A binder to this site on ribosome-binding factor A from Cupriavidus pinatubonensis faces a chemically mixed surface. Leucines on the strands and a proline offer some nonpolar area, while glycine-containing loops expose polar backbone, and arginines and glutamates lie close by. The problem is to cover the nonpolar parts without stranding polar groups away from water.

Target sequence: MAKKGNISSRNLRISDQIQKELAEMIQREIRDPRLGLVTLQSVALTPDYAHAKVYFTVLGAEPEVAAAILKEKAGYLHSLLFKRLHIHTVPTLHFHHDTSVEHAIEMSKLINEANATRSKDD

The starting design is a helical minibinder of 85 residues: DPLVEEYLERGREAGEMLAEHYQELYGISRRKAERVRRSWERSYRRKLRRLKRRKGDSLTEREANRFLRKAERELSRRLWEANNQ

A model of the two together, with the target as the first chain:
């Protein structure tokens, strides 16, 4: 598939469904007190539906610890998704800690620097 | 100070969410969870204000957020420990 940045409405719908199902499954199926309170921020599903990047935040746990627990359980969660979803291909799950506050600050900083470089704006 | 005020509120909200989480999933009594949460929140508020006094206008949102995240991990640990008593 050409890399033209096209994300189909079906892809977005499935990504949203995966996010909702995973959020419930993580809460109900993972009983590790070191996990903390996980909140899923977004799911980015590849165009071929083979991989899902699952971005999360966590309260009350180190992000590295939460990520390790989620990675350890990823295969189990994948098998549960297969049973809950009626889609042809169930993606492999890749969990990433979302640093969006730092990322948003960093992006704003880069944008401001770019604007300042070009901002002999009136 | 709007940054401190924001992070005092974020801390209170996070504390309530974590205390409820541990009650719902791990069976800590409401009374124990509230005792731990209140003690933690008093300490968190003092420490955040101390951090602001030390750094003054140089305190950034990133630093306040990191401070909150560390405090959240401490609360989670204390809630779990209270459950095992």
């Amino acid at each position: 598939m050409a890399k033209k940045g096209n994300i189909s409405s079906r892809n977005l719908r499935i990504s949203d469904q995966i996010q909702k199902e995973l959020a419930e499954m993580i809460q109900r199926e993972i009983r590790d007190p070191r996990l903390g309170l996980v909140t899923l921020q977004s799911v980015a599903l590849t165009p071929d539906y083979a991989h899902a990047k699952v971005y999360f935040t966590v309260l009350g746990a180190e992000p590295e610890v939460a990520a390790a627990i989620l990675k350890e359980k990823a295969g189990y969660l994948h098998s549960l998704l297969f049973k809950r979803l009626h889609i042809h291909t169930v993606p492999t799950l890749h969990f990433h800690h979302d640093t969006s506050v730092e990322h948003a600050i960093e992006m704003s900083k880069l944008i401001n620097e770019a604007n300042a470089t070009r901002s002999k704006d009136d | 100070d709007p940054l401190v005020e924001e992070y005092l509120e974020r801390g209170r909200e996070a504390g309530e969410m974590l205390a409820e989480h541990y009650q719902e999933l791990y069976g800590i009594s409401r009374r124990k969870a509230e005792r731990v949460r209140r003690s933690w929140e008093r300490s968190y508020r003092r420490k955040l204000r101390r951090l602001k006094r030390r750094k003054g206008d140089s305190l950034t949102e990133r630093e306040a957020n990191r401070f909150l995240r560390k405090a959240e991990r401490e609360l989670s640990r204390r809630l779990w420990e209270a459950n095992n008593q």

All structures and outcomes here are computed, with effects on binding inferred from the scored interfaces of predicted complexes rather than measured. Helices 1 and 3 of the binder face the target. Each variant is compared with the parent, the best design so far, and its substitutions carry forward only if it becomes the new parent.

## Variant 1: H21W and S76Y

Binder H21, in helix 1, hydrogen-bonds to the backbone of target G36 and rests against L37, while binder S76, in helix 3, bonds to the backbone of target G60. Replacing both with large aromatics is predicted to diminish binding. No reliable pose emerges, possibly because there is little room so near the target's backbone.

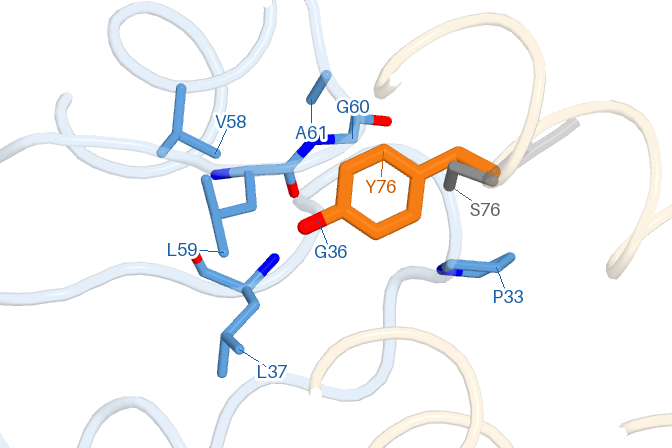
S76Y overlaid on the parent's pose near target L59 and G60, with the old side chain gray, the new one orange and target residues blue. Each close-up shows one of several predicted models, with close polar atoms joined by dashes; the discussion ignores those that don't recur across predictions.

## Variant 2: Y26F and E72M

Binder Y26, in helix 1, contacts target P33 and hydrogen-bonds to the D32 backbone. In helix 3, binder E72 grazes target L59 and G60. The variant is inferior by the score. Its placement is uncertain, so contacts cannot show which substitution is responsible.

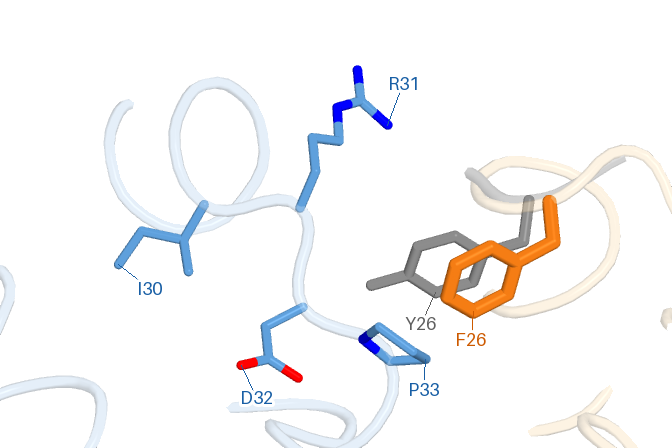
Y26F overlaid on the parent's pose beside target D32 and P33.

## Variant 3: H21L and Y22I

Binder H21 and Y22 hydrogen-bond to the target backbone at G36 and P33, respectively. The aliphatic pair underperforms in silico and yields no dependable complex. Neither new side chain can form a hydrogen bond, which plausibly leaves that backbone without partners.

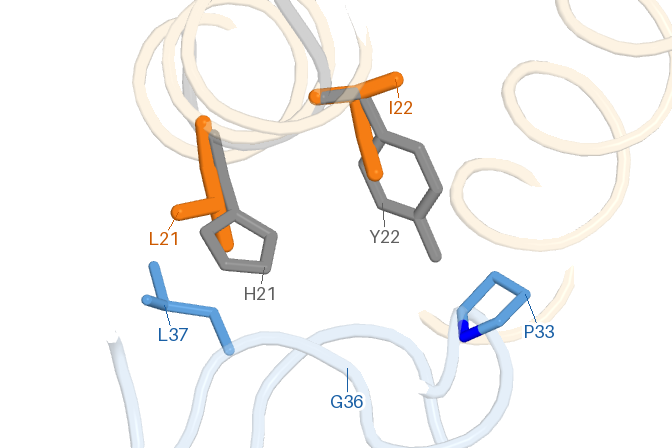
H21L and Y22I overlaid on the parent's pose near target P33, G36 and L37.

## Variant 4: E61F and R73H

In binder helix 3, E61 has no consistent partner, whereas R73 lies along target G60, A61 and E62. The substitutions are predicted to diminish binding, and the pose is unresolved. A rigid imidazole may follow this loop less easily than a flexible arginine.

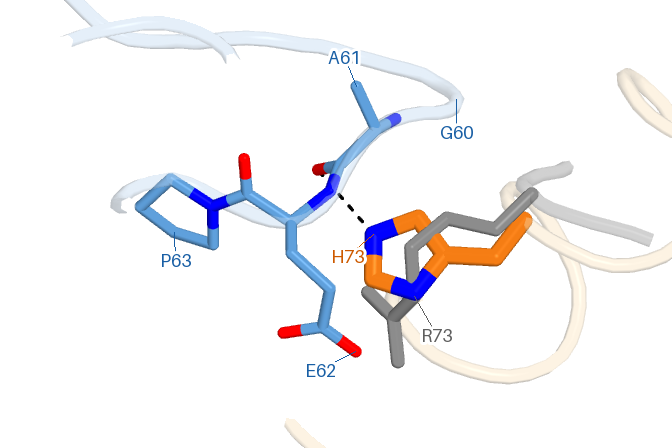
R73H beside target G60, A61 and E62.

## Variant 5: R69Q and R73F

Binder R69, also in helix 3, only brushes target L59, while binder R73 covers the target's G60 loop. By the score, this variant is inferior. It cannot be placed with confidence, and either the added ring or the loss of the arginines could be the cause.

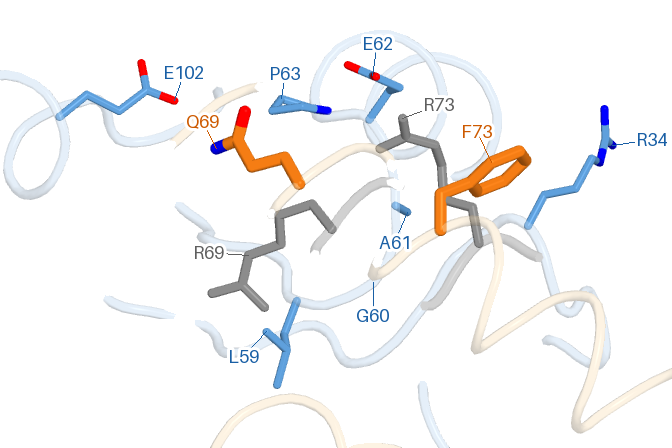
R69Q and R73F near target L59, G60, E62 and P63.

## Variant 6: H21T and E24L

Along binder helix 1, H21 engages target G36 and L37, and E24 lightly touches target Q27. The pair underperforms in silico, with no trustworthy pose. Threonine retains a hydrogen-bonding group but may be too short to reach the backbone as histidine does.

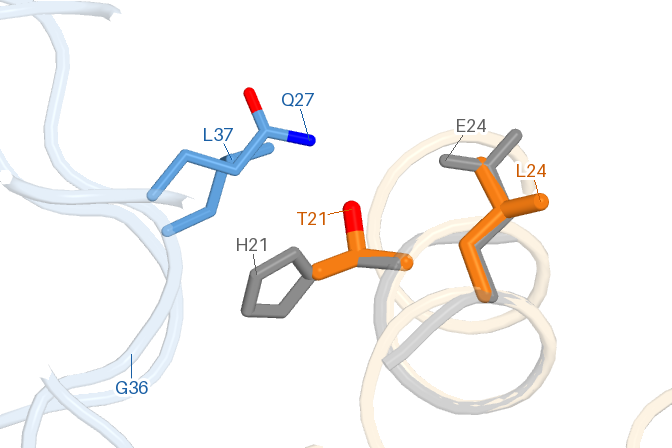
H21T and E24L overlaid on the parent's pose near target Q27, G36 and L37.

## Variant 7: R73F and S76Q

Binder R73 and S76 sit a helical turn apart, and both meet target G60. Changing them together is predicted to diminish binding. No clear binding mode remains, perhaps because a phenyl ring and a longer amide side chain crowd the same loop.

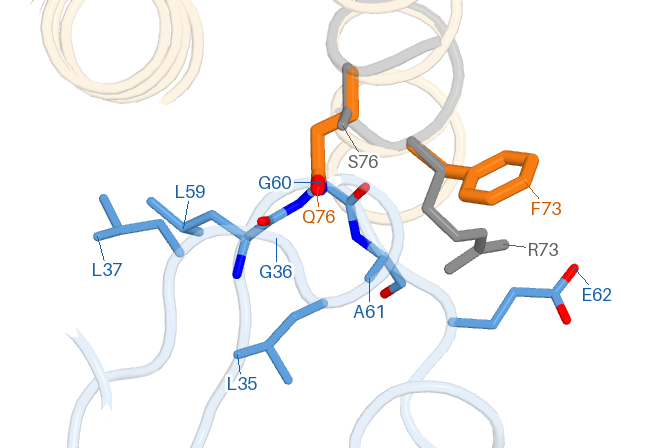
R73F and S76Q overlaid on the parent's pose near target G60, A61 and E62.

## Variant 8: H21S and L25I

Binder H21 bonds to the backbone of target G36. A turn further along, binder L25 leans on target Q27 and hydrogen-bonds through its own backbone to target R31. The result is inferior by the score, and its geometry is uncertain. Serine may lack histidine's reach, although a cost from isoleucine's branching cannot be excluded.

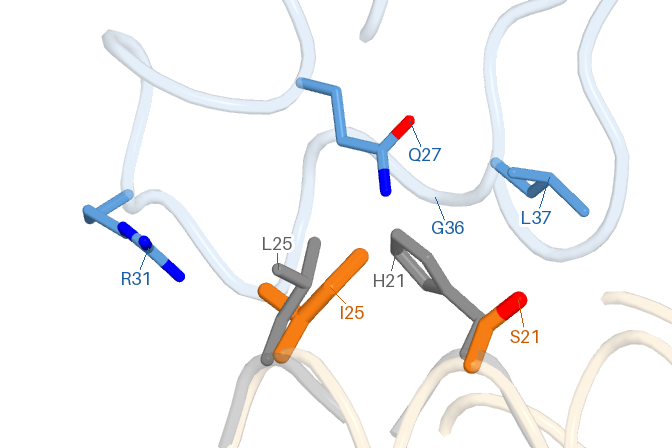
H21S and L25I overlaid on the parent's pose near target Q27, R31 and G36.

## Variant 9: L18W and Y26F

Binder L18, in helix 1, sits against target L59 and G60, and binder Y26 meets target D32 and P33. This combination underperforms in silico and gives no reliable pose. The indole may be too large for the space leucine fills, but its effect is not isolated.

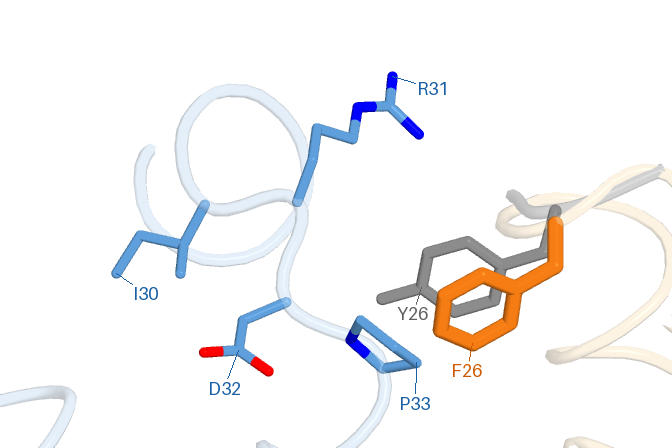
Y26F overlaid on the parent's pose near target R31, D32 and P33.

## Variant 10: S76T and W80R

Binder S76 bonds to the backbone of target G60, and binder W80, late in helix 3, covers target P33. The score is essentially unchanged, and the starting design remains the parent. Binder T76 preserves the hydrogen bond and packing, while R80 only skims target R34. A small hydroxyl side chain appears sufficient at position 76, and the tryptophan seems dispensable here.

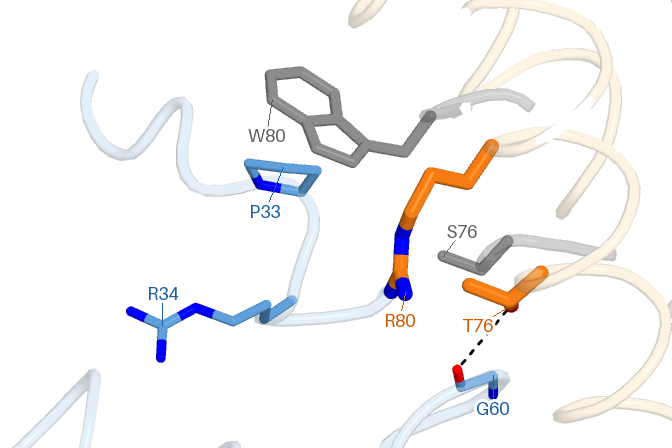
S76T and W80R with target P33, R34 and G60.

## Variant 11: L18Y and W80Y

Binder L18 contacts target L59 and G60, and binder W80 contacts target P33. Tyrosine at both positions is predicted to diminish binding. The complex is poorly defined. Since position 80 has already tolerated a drastic change, the ring at 18 is the likelier cause.

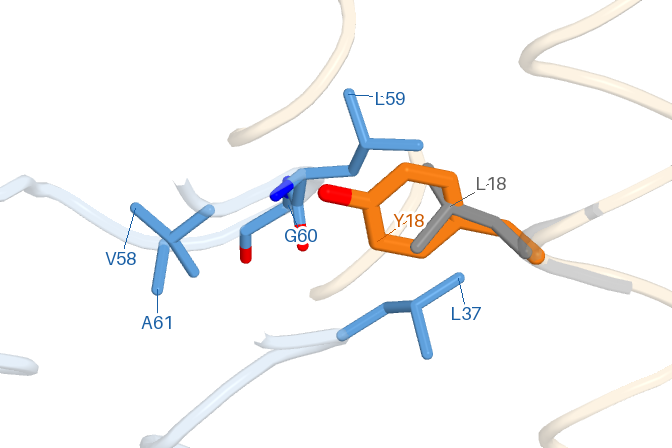
L18Y overlaid on the parent's pose near target L37, L59 and G60.

## Variant 12: L18F and L25D

Both substitutions replace binder leucines, L18 beside target L59 and G60, and L25 beside target Q27 and R31. The variant is inferior by the score and has no settled pose. An aromatic at 18 may again fit poorly, and a short, charged aspartate may be a poor replacement for leucine's packing.

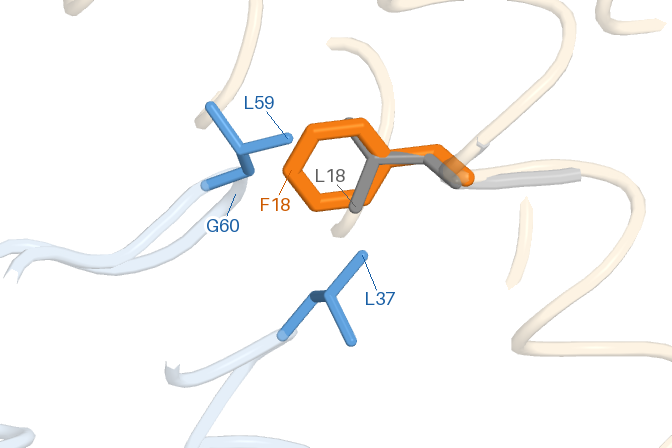
L18F overlaid on the parent's pose near target L37, L59 and G60.

## Variant 13: E72Q and W80M

Binder E72 makes glancing contact with target L59 and G60, and binder W80 rests on target P33. Predicted binding is about the same, so neither substitution is kept. Binder Q72 remains marginal, and M80 takes over the proline contact, suggesting that this contact does not need an aromatic ring.

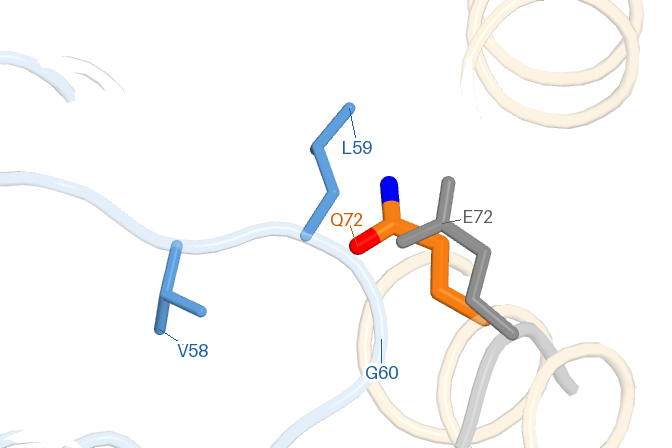
E72Q beside target V58, L59 and G60.

## Variant 14: L25R and R73V

Binder L25 touches target Q27 and R31, and binder R73 spans target G60 to E62. The variant outperforms the parent in silico by a wide margin and replaces it.

Binder R25 now hydrogen-bonds to the backbone of target Q27, R28 and I30 and lies against Q27, R28 and R31. Its guanidinium probably satisfies carbonyls exposed where a target helix ends, which would outweigh the nearby positive charge of target R31. Binder V73 keeps a compact contact with target A61. The new bonds point to R25 as the main contributor, although neither substitution is tested alone.

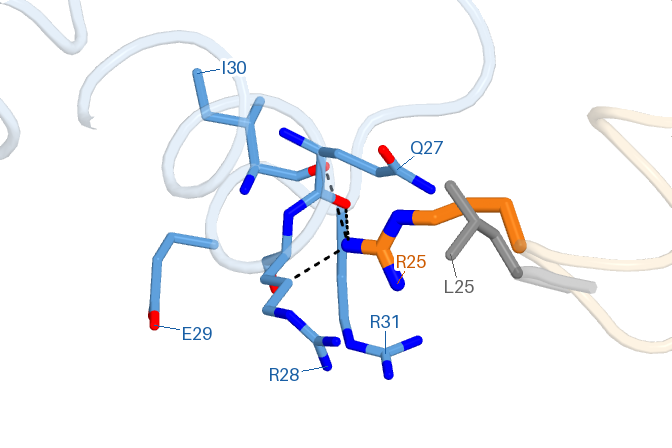
L25R beside target Q27, R28, I30 and R31.

## Variant 15: R69M and K70R

In helix 3 of the new parent, R69 brushes target E102 and K70 brushes target E62. The variant is comparable by the score and is not retained. Binder M69 settles against target P63, R70 has no persistent contact, and binder R25 loses its packing with target R28. Small gains and losses may cancel.

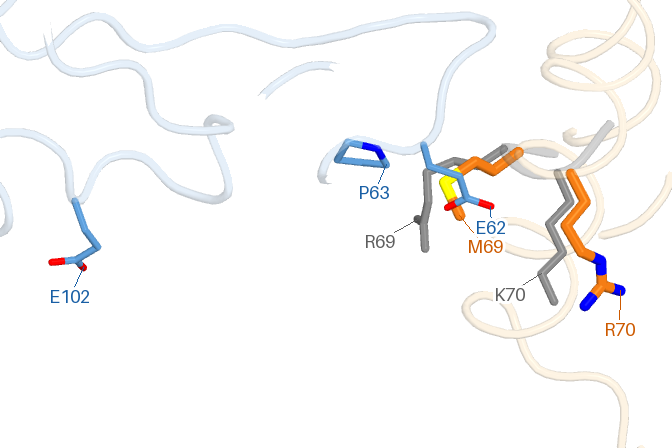
R69M and K70R with target E62, P63 and E102.

## Variant 16: Y22A and E61F

Binder Y22 bonds to the backbone of target P33, and binder E61 now lies against target I105. The substitutions are predicted to diminish binding. Binder A22 makes no lasting contact, F61 meets target K109 and E113, and the pose shifts. Binder R25 trades its backbone bonds with target Q27 and R28 for bonding to G36. Losing the tyrosine anchor, adding the phenyl ring, or both may pull helix 1 out of register.

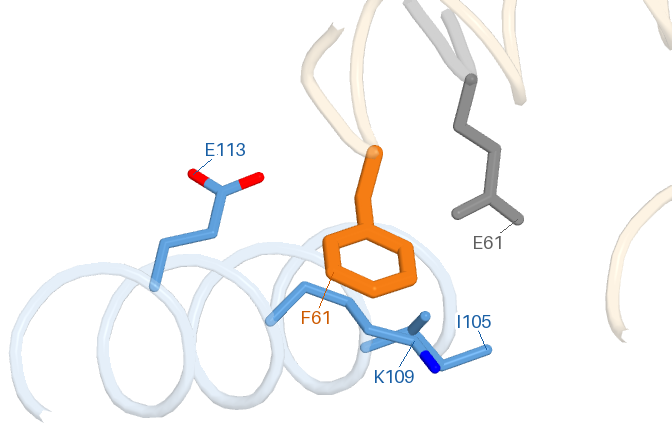
E61F near target I105, K109 and E113.

## Variant 17: L18I and N65W

Binder L18 contacts target L59 and G60, whereas binder N65, in helix 3, has no steady partner. The variant performs on a par with the parent in silico and is set aside. Binder I18 keeps leucine's contacts, consistent with a preference for aliphatic side chains of this size. Binder W65 reaches target E102 and I105, and binder R69 gains target P63. Why these additions bring no net benefit is unclear.

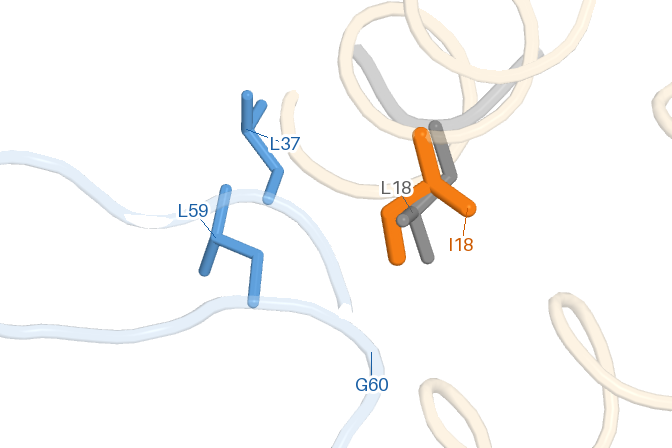
L18I with target L37, L59 and G60.

## Variant 18: Y26F and N65R

In this parent, binder Y26 rests on target P33 without its original hydrogen bond to D32, and binder N65 is unengaged. The pair is predicted to boost binding greatly, and the variant becomes the parent.

Binder F26 contacts target R31 as well as P33, and binder R65 lies against target E102. Binder R69 gains hydrogen bonds to the backbone of target V58 and A61 and packing with E62, while binder R25 lets go of target R28. Positive charge near the glutamate may help seat helix 3, and the hydroxyl at 26 appears expendable here. Y26F also occurs in inferior variants 2 and 9, so its value may depend on context, and the gain cannot be assigned to either substitution alone.

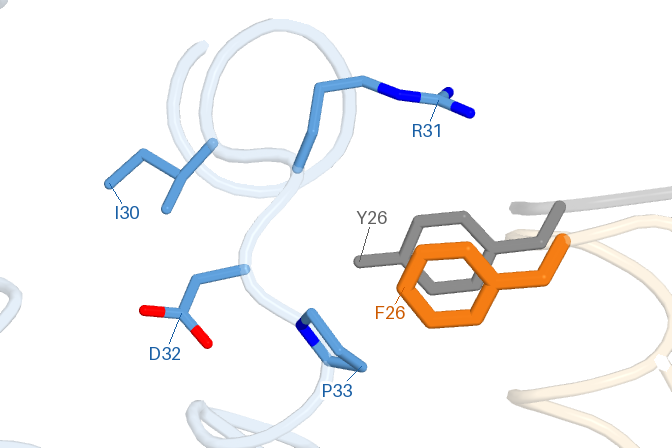
Y26F beside target R31, D32 and P33.

## Variant 19: S76G and W80R

Binder S76 still bonds to the backbone of target G60, and binder W80 still covers target P33. The variant is inferior by the score, and the parent stands. Binder G76 scarcely reaches target G60, although R80 bonds to that backbone and contacts target P33 and R34. Binder R69 loses its hold on target V58, A61 and E62. Because W80R is tolerated alongside S76T, albeit in an earlier parent, glycine is the likelier liability, lacking a hydroxyl and favoring helices poorly.

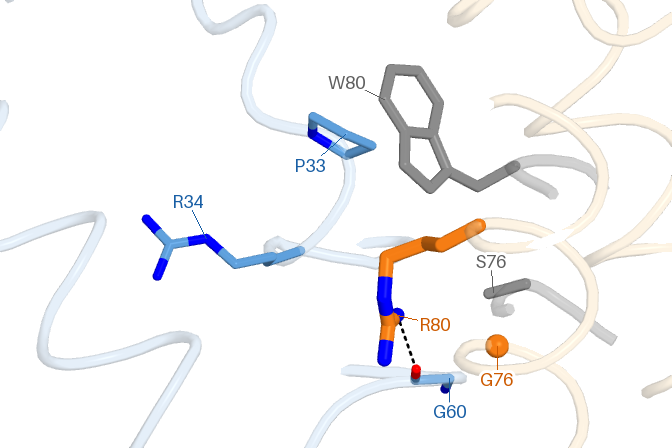
S76G and W80R with target P33, R34 and G60.

## The final design and the target's preferences

The best design is variant 18, which carries L25R, Y26F, N65R and R73V. It is far superior to the start by the score, and its interface is predicted with confidence.

Final sequence: DPLVEEYLERGREAGEMLAEHYQERFGISRRKAERVRRSWERSYRRKLRRLKRRKGDSLTEREARRFLRKAEVELSRRLWEANNQ

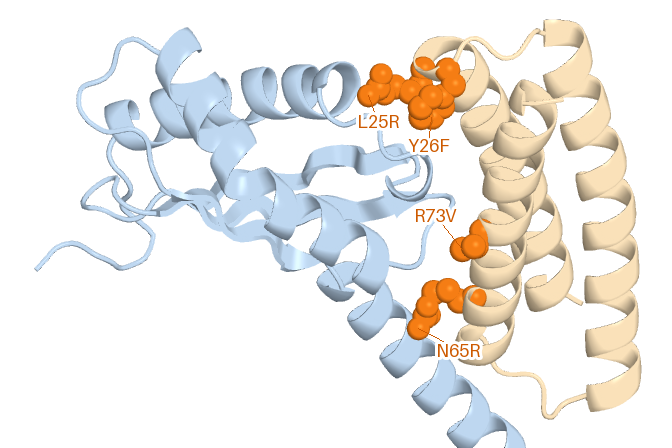
The final complex, with the target pale blue, the binder pale orange and side chains that differ from the start as orange spheres.

The predictions favor a binder that hydrogen-bonds to exposed target backbone around a modest nonpolar patch. On helix 1, M17 and a medium aliphatic residue at 18 together cover target L37, L59 and G60. Binder H21 and Y22 supply polar groups that reach the backbone of target G36 and P33. Arginine at binder position 25 engages the backbone of target Q27 and I30, and an aromatic at 26 lies on target P33.

On helix 3, the predictions favor arginines facing the target's glutamates: R62 forms a salt bridge with target E106, R65 meets target E102, and R69 lies on target E62 while bonding to nearby backbone. The target's G60 loop is served by binder E72, a compact valine at 73, and serine or threonine at 76. Position 80 is more permissive.

The predictions disfavor aromatics at binder positions 18 and 73, phenylalanine at 61, the tested replacements of H21 and Y22, isoleucine or aspartate at 25, and bulky residues or glycine at 76. Each of these cautions is an inference from paired substitutions.